The target is a flagellar protein from Alkalicoccus.

Target sequence: MAGFKGLYQTTKALHAHVQMPYPKEDDERDAYIERVTALLSERQEHLDAAGRPQSEAEEKIAREIIRLNQEIQPRLEGVQKEIQQNIQGLGRKRKTSQRYENPYTGPTVDGIFFDSKK

Starting nanobody, numbered sequentially along the chain: EVQLLESGGGLVQPGGSLRLSCAASGRTLSDFLLAWFRQAPGKERELVSEIFSSGSTDYADSVKGRFTISRDNSKNTLYLQMNSLKPEDTAVYYCNAVRIGGGSIADYWGQGTLVTVSS

This is the structural model for those sequences.
């Protein structure tokens, strides 16, 4: 079930995952990206289902989610750059490989990142 | 979307008072969790005070009894009244507005206003 607690848990999981270095080996890199994508998708389900915080306790959790998201965002931007470089190579590889029938051609899922500071 | 602009900082002697303002444009602040943060040179940014949707407030121990957070929804403005200022209150003060839910995360920050407490 999606919800505010689930949003917190998936945000913590995403934070822990993106703190690990982006792998250089192709198979490890693909697994890394798949995990990022899965966590973003699961987190979005919780975001879609979550209402606004309804108590002081939930508001404090909301602030912690935002703090974690601030640490996540630059790591995801780095992953996006790596995905774009891979797309240039995978564009040629996708034409000849069935493994990437739908390679992740976009950067991140919209709606998870709002401009948090500008 | 939302832009936050702090004002009211400046140079003040110990024991003095300042009132910081954070004016919002683009969207009303009524749906946001609002807070003041500060960052002194060489230190990590820290939460100073926040105001919850209930209207209740919370403060860092170092500022309790001296600082008061408030908001005026009709002016779309957040305030921080700072009394009995001490040299350790010297920092850049930031306004923060947060909203989570309904498919999105919003986290907005102002540019900051410098408060210097010095003899």
């Amino acid at each position: 079930m999606a919800g505010f607690k689930g949003l917190y848990q998936t945000t913590k999981a995403l934070h822990a995952h993106v703190q690990m270095p982006y792998p250089k080996e192709d198979d490890e890199r693909d697994a890394y990206i798949e995990r990022v994508t899965a966590l973003l998708s699961e987190r979005q389900e919780h975001l879609d289902a979550a209402g606004r915080p309804q108590s002081e306790a939930e508001e404090k959790i909301a602030r912690e989610i935002i703090r974690l998201n601030q640490e996540i965002q630059p790591r995801l931007e780095g992953v996006q750059k790596e995905i774009q470089q891979n797309i240039q190579g995978l564009g040629r590889k996708r034409k000849t490989s069935q493994r990437y029938e739908n390679p992740y051609t976009g950067p991140t899922v919209d709606g998870i990142f709002f401009d948090s500071k500008k | 979307e939302v832009q936050l602009l702090e004002s009211g900082g400046g140079l003040v002697q110990p024991g003095g008072s300042l009132r910081l303002s954070c004016a919002a444009s683009g969207r009303t602040l009524s749906d946001f969790l609002l807070a003041w943060f500060r960052q002194a040179p060489g230190k990590e940014r820290e939460l100073v005070s926040e105001i919850f949707s209930s209207g209740s407030t919370d403060y860092a121990d170092s500022v309790k009894g001296r600082f008061t957070i408030s908001r005026d929804n009709s002016k779309n403005t957040l305030y921080l009244q700072m009394n009995s200022l001490k040299p350790e209150d010297t920092a850049v003060y930031y306004c923060n507005a947060v909203r989570i839910g309904g498919g999105s995360i919003a986290d907005y920050w102002g540019q900051g206003t410098l408060v210097t407490v010095s003899s």

All structures and binding effects described here were computed, not measured.

## Mutant 1: S54G, I100H

Combining S54G in CDR2 with I100H in CDR3 gave a far poorer predicted binder than the starting design, which remained the running best. The mutant could not be placed reliably on the target. S54 had only grazed target E56, whereas I100 had nestled among target F4, A62, I65 and I66. A polar histidine probably suited that hydrophobic patch badly, though neither mutation was tested alone.

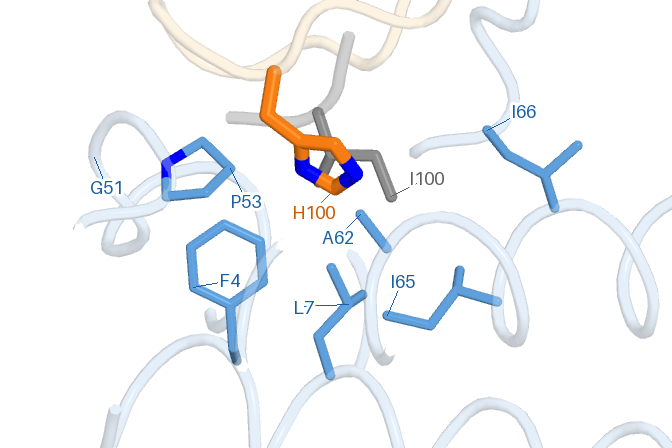
I100H near target F4, A62, I65 and I66, with the old side chain gray, the new one orange and target residues blue. The close-ups each come from a single predicted structure, whose polar contacts are dashed; only those that persist from model to model count as bonds in the text.

## Mutant 2: S53I, I105Q

S53I and I105Q were predicted to destabilize the complex. In CDR2, I53 kept a backbone hydrogen bond to target E59 but lacked the hydroxyl for serine's side-chain bond. In CDR3, Q105 still touched target L47 and hydrogen-bonded to N69, but lost I66. Each swap seemed to work against the polarity of its surroundings.

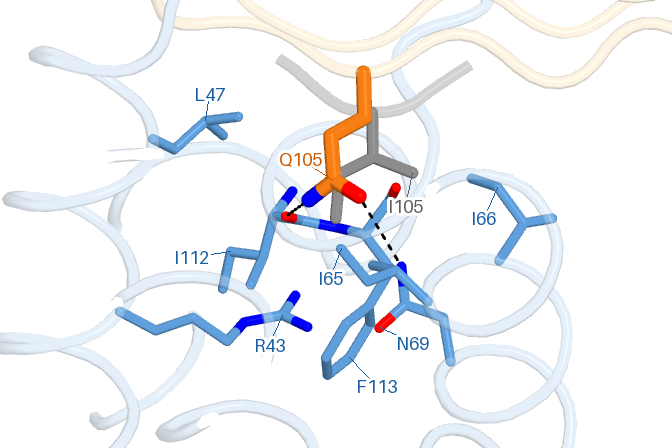
I105Q beside target L47, I66 and N69.

## Mutant 3: R99M, I105M

The CDR3 pair R99M and I105M made a better predicted binder and became the running best. R99 had made no lasting contact, and M99 only brushed target I66. M105 kept isoleucine's contacts with target L47 and I66 while adding I65 and N69. Methionine's longer, flexible chain plausibly filled this surface better, although removing the charge at 99 may also have helped.

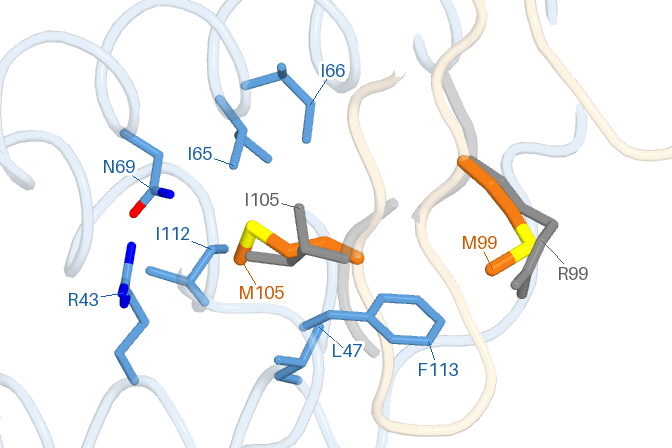
I105M and R99M, with the old binder laid onto the new pose, near target L47, I65, I66 and N69.

## Mutant 4: L33A, S104R

With L33A in CDR1 and S104R in CDR3, the nanobody was a poorer predicted binder than the running best. L33 had rested against target E59 and made a backbone hydrogen bond to R63; alanine scarcely reached R63. R104, like serine, only skimmed target L47. Shrinking position 33 looked the likelier cause.

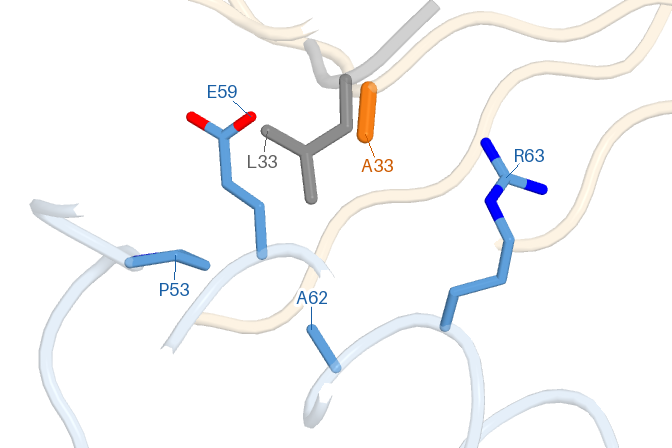
L33A next to target E59 and R63.

## Mutant 5: S53T, S56G, S104R, A106Y

Together, S53T, S56G, S104R and A106Y were predicted to stabilize the complex, and all were carried into the new running best. T53 kept serine's hydrogen bonds to target E59 and added packing, as its extra methyl group allows. R104 now lay against target F113, while Y106 remained marginal. Binder L33 and F37 gained packing with target R63.

G56 gave up a hydrogen bond to target E56, and binder G102 and G103 lost backbone bonds to target A50 and L47. The gains apparently outweighed these losses, but no single mutation could be credited.

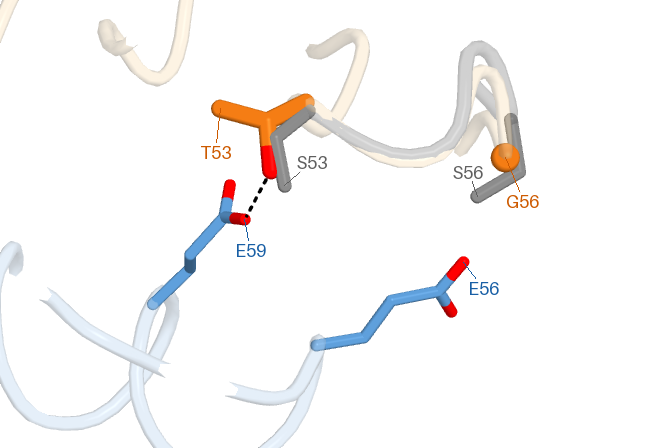
S53T and S56G beside target E56 and E59.

## Mutant 6: F52Y, T53S, M105I, Y106P

A much poorer predicted binder came from F52Y, T53S, M105I and Y106P. Y52 preserved phenylalanine's contacts, while S53 lost its packing on target E59. In the running best, M105 also touched target F114 and paired backbones with F113; I105 retained only L47 and I66. Proline, rigid and lacking a backbone NH, may have disturbed the neighboring strand pairing.

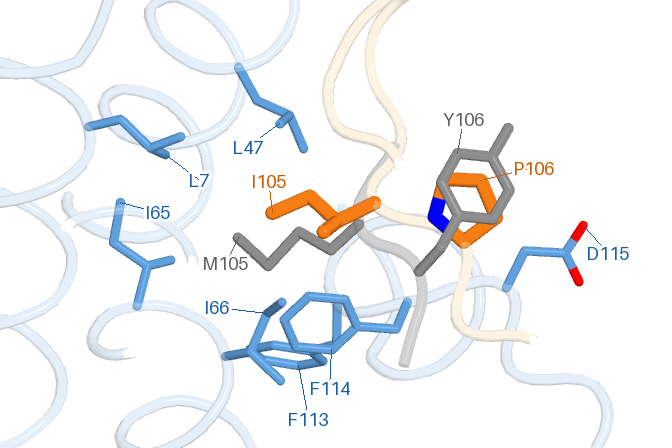
M105I and Y106P near target L47, I66, F113 and F114.

## Mutant 7: T53S, R104S, M105I, Y106A

Restoring the starting residues through T53S, R104S, M105I and Y106A was predicted to destabilize the complex. The pose shifted, positions 104 and 105 lost target F113, and I105 packed only against L47. Binder L33, F37 and V98 stopped packing around target R63. The backbone bonds of binder G102 and G103 returned, evidently without compensating.

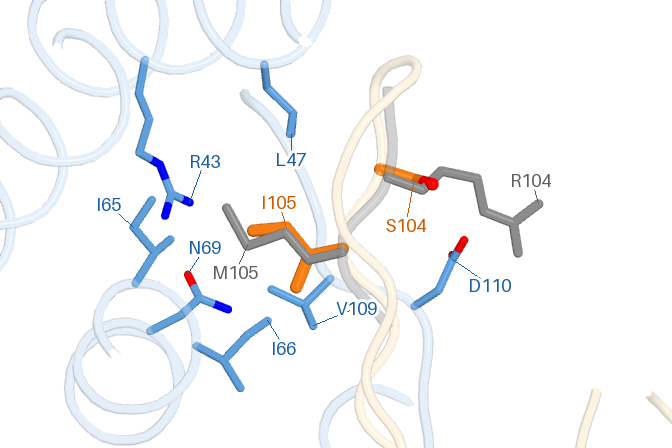
M105I and R104S near target L47, I65, I66 and N69.

## Mutant 8: V98Y, D107N

V98Y and D107N, both in CDR3, yielded a poorer predicted binder. Y98 kept valine's contacts with target R63 and I66, added A62 and hydrogen-bonded to the E59 backbone. N107, however, lost aspartate's hydrogen bond to target Q70, its packing on F114 and its backbone bond with D115. Binder L33 and M105 also lost contacts, so either the bulky ring or the missing carboxylate could have been responsible.

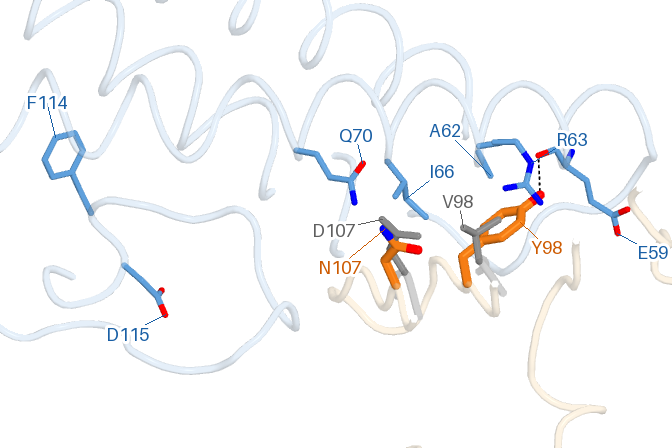
D107N and V98Y with target E59, R63, I66, Q70, F114 and D115.

## Mutant 9: F52R, Y106P

F52R with Y106P was predicted to destabilize the complex severely. F52 had lain across target E56, E59 and K60. Arginine formed a salt bridge with E56 but brought positive charge close to K60. The pose moved, and binder D58 lost its salt bridge to that lysine. A neutral ring probably suits this mix of charges better, though proline, which again made little contact, may have shared the blame.

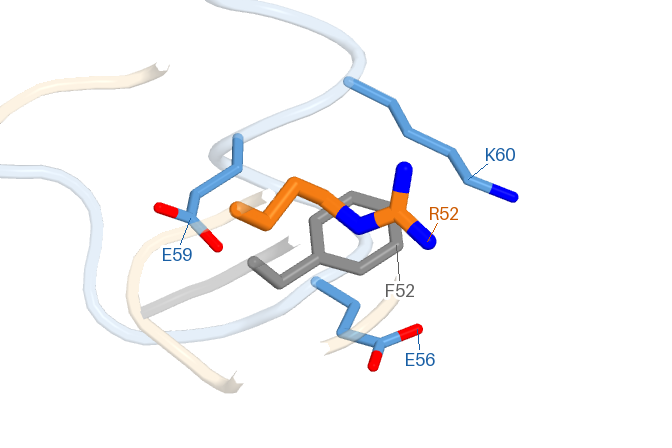
F52R among target E56, E59 and K60.

## Mutant 10: M99Y, R104L

The mutant carrying M99Y and R104L was a poorer predicted binder. Y99 leaned on target R52, as methionine did in the running best. L104 lost target F113 and only grazed L47. That was the one visible loss, but the contacts alone did not establish the cause.

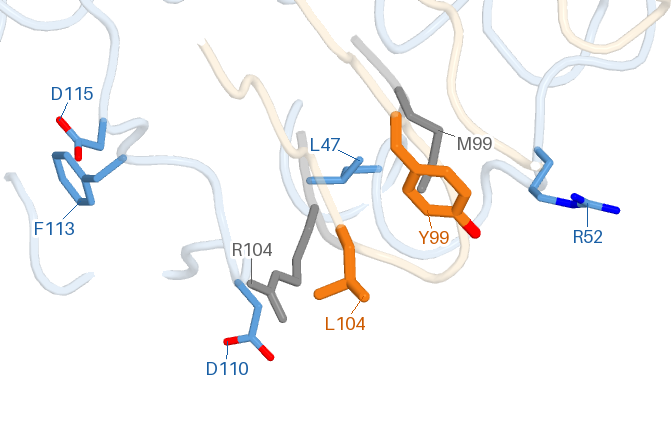
R104L and M99Y near target L47, R52 and F113.

## Mutant 11: D31Y, N96D, G103V, Y108R

D31Y, N96D, G103V and Y108R produced a far poorer predicted binder. In CDR1, Y31 still touched target R52 but could not keep aspartate's salt bridge. In CDR3, D96 turned a hydrogen bond with target R63 into a salt bridge, while R108 lost tyrosine's packing on D115. V103 added no firm contact and may have strained a loop that glycine let bend. The new salt bridge did not rescue the combination.

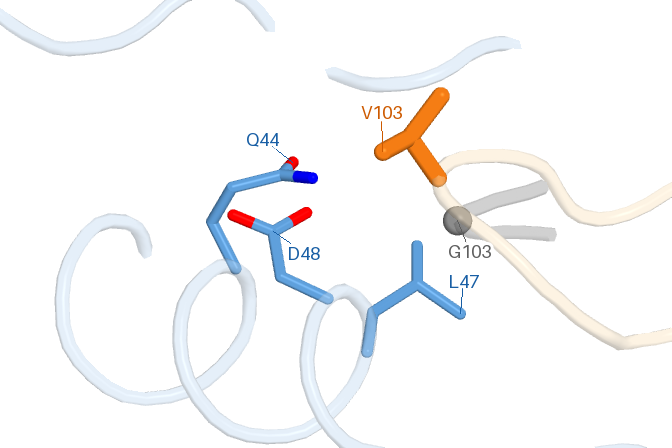
G103V beside target Q44, L47 and D48.

## Mutant 12: F52I, V98I

F52I and V98I were predicted to destabilize the complex. I98 touched the same target residues as valine, but I52 kept only target E59, losing E56 and K60. Nearby, binder S54 lost its hydrogen bond to E56. Hydrophobicity alone seemed insufficient at 52 without a ring's broad face.

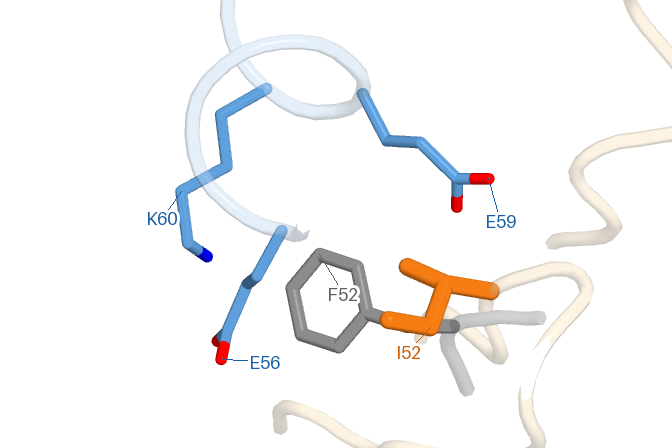
F52I facing target E56, E59 and K60.

## Mutant 13: F52A, G103R

Pairing F52A with G103R also gave a poorer predicted binder. A52 reached only target E56, leaving E59 and K60 without the ring's cover. R103 packed against target D48 but formed no salt bridge, which apparently did little to offset the loss.

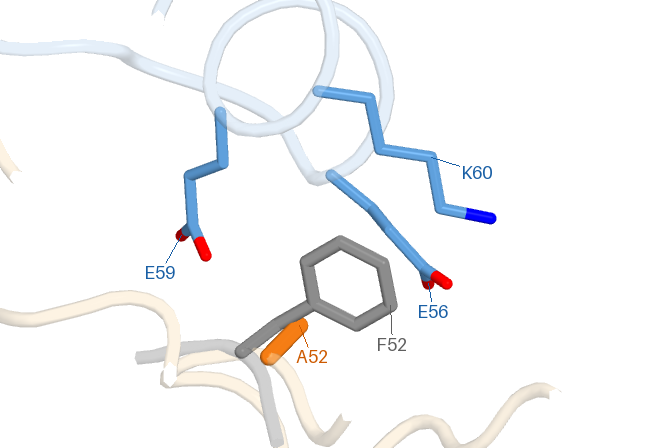
F52A with target E56, E59 and K60.

## Mutant 14: L33E, F52Y

L33E and F52Y left predicted binding about unchanged, and the running best was kept. Y52 again matched phenylalanine's contacts, suggesting that it was not the main problem in mutant 6. E33 retained leucine's packing and gained a salt bridge to target R63, but sat near the like-charged E59. Attraction and repulsion may have cancelled.

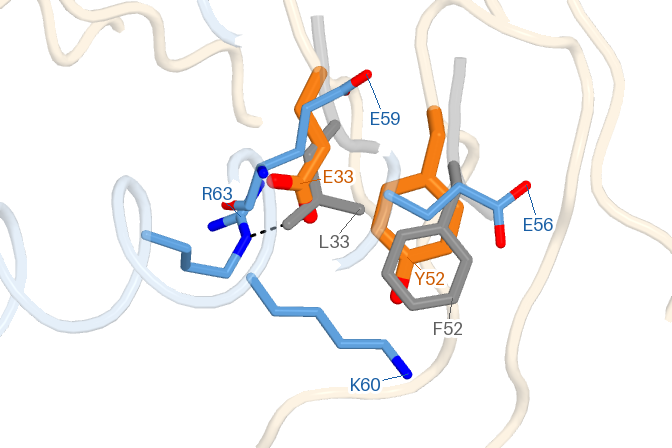
F52Y and L33E near target E56, E59, K60 and R63.

## Mutant 15: G103Y, M105K

With G103Y and M105K, the nanobody became a far poorer predicted binder, and no dependable pose emerged. Lysine put a charge where methionine had met target L47, I65, I66 and F114, a likely mismatch. Tyrosine may also have crowded the space by target Q44, L47 and D48.

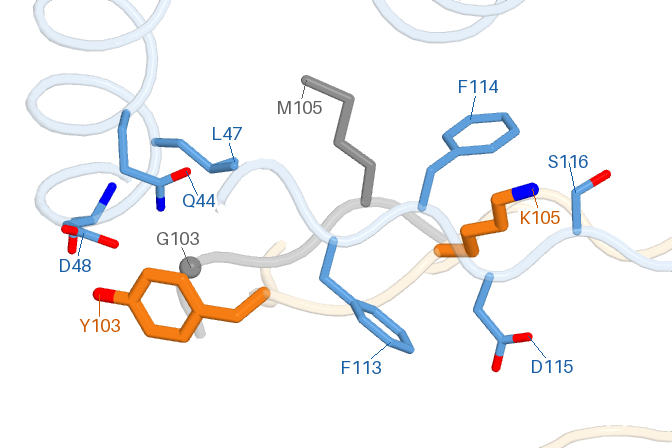
M105K and G103Y, laid onto the earlier design's pose, near target Q44, L47, D48, F113 and F114.

## Mutant 16: G56A, R104I

G56A and R104I made an essentially equal predicted binder and were not carried forward. A56, like glycine, hardly met target E56. I104 lost target F113, while binder E50 gained a salt bridge to target K60. The F113 contact at 104 thus seemed dispensable or replaceable, and was an incomplete explanation for mutant 10.

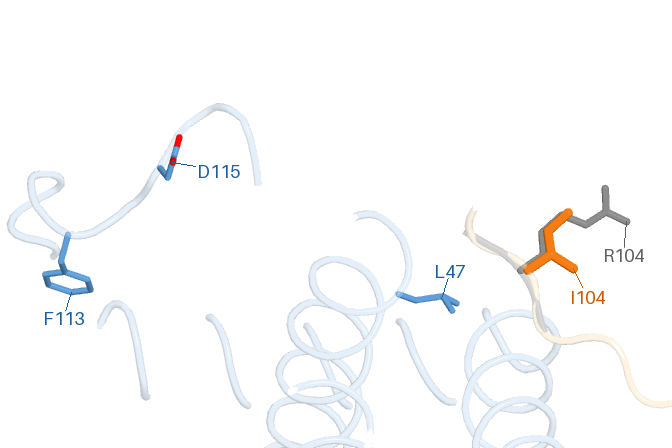
R104I near target L47, F113 and D115.

## Mutant 17: Y106K, Y108L

Y106K and Y108L were predicted to destabilize the complex. K106 gained a salt bridge to target D110, but L108 lost tyrosine's packing on D115. An exposed salt bridge competes with water and may have been worth less than the aromatic contact.

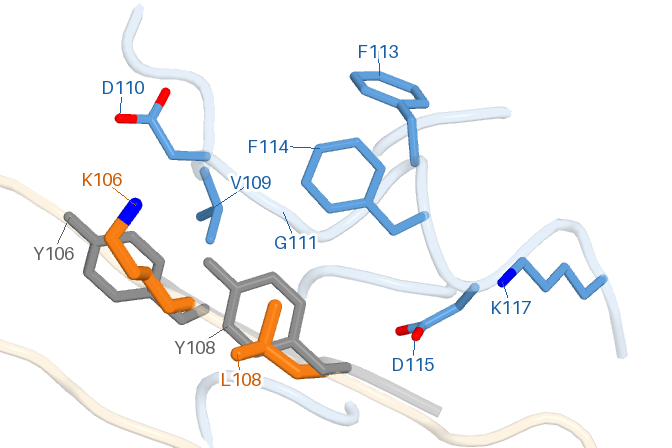
Y106K and Y108L near target D110, G111 and D115.

## What this target wants

Mutant 5 was the best overall and a far better predicted binder than the start. It carried S53T, S56G, R99M, S104R, I105M and A106Y.

Final sequence: EVQLLESGGGLVQPGGSLRLSCAASGRTLSDFLLAWFRQAPGKERELVSEIFTSGGTDYADSVKGRFTISRDNSKNTLYLQMNSLKPEDTAVYYCNAVMIGGGRMYDYWGQGTLVTVSS

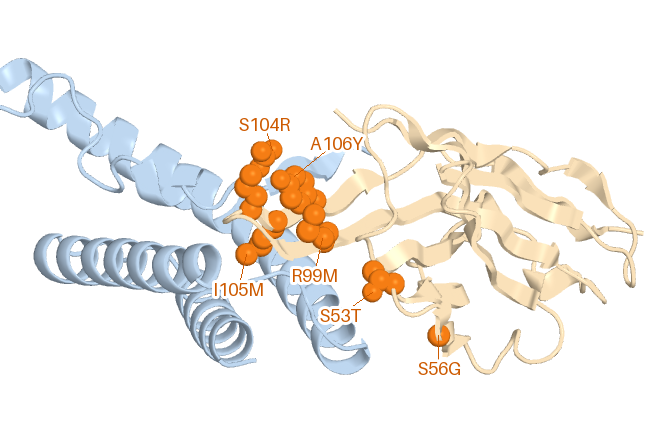
The final complex, with the target pale blue, the binder pale orange and side chains that differ from the start as orange spheres.

The predictions favor nonpolar CDR3 side chains against the target's helices: I100 in the patch around F4, L7, A62, I65 and I66, and M105 spanning L47, I65, I66 and F114. They also favor keeping binder D107 for its hydrogen bond to target Q70, and Y108 against target D115. Backbone bonds from binder M105, D107 and W109 paired this stretch with the target's C-terminal strand.

On the charged face, the models prefer an aromatic ring at binder position 52 over target E56, E59 and K60, a hydroxyl at 53 for E59, and something larger than alanine at 33. Binder D31, E50 and D58 supplied salt bridges to target R52, R63 and K60, respectively. Positions 56 and 104 appeared more tolerant.

Although the mutations were always tested in combination, the predictions argue against polar or charged residues at 100 and 105, proline at 106, bulk at 103, and new salt bridges that come at the cost of existing packing.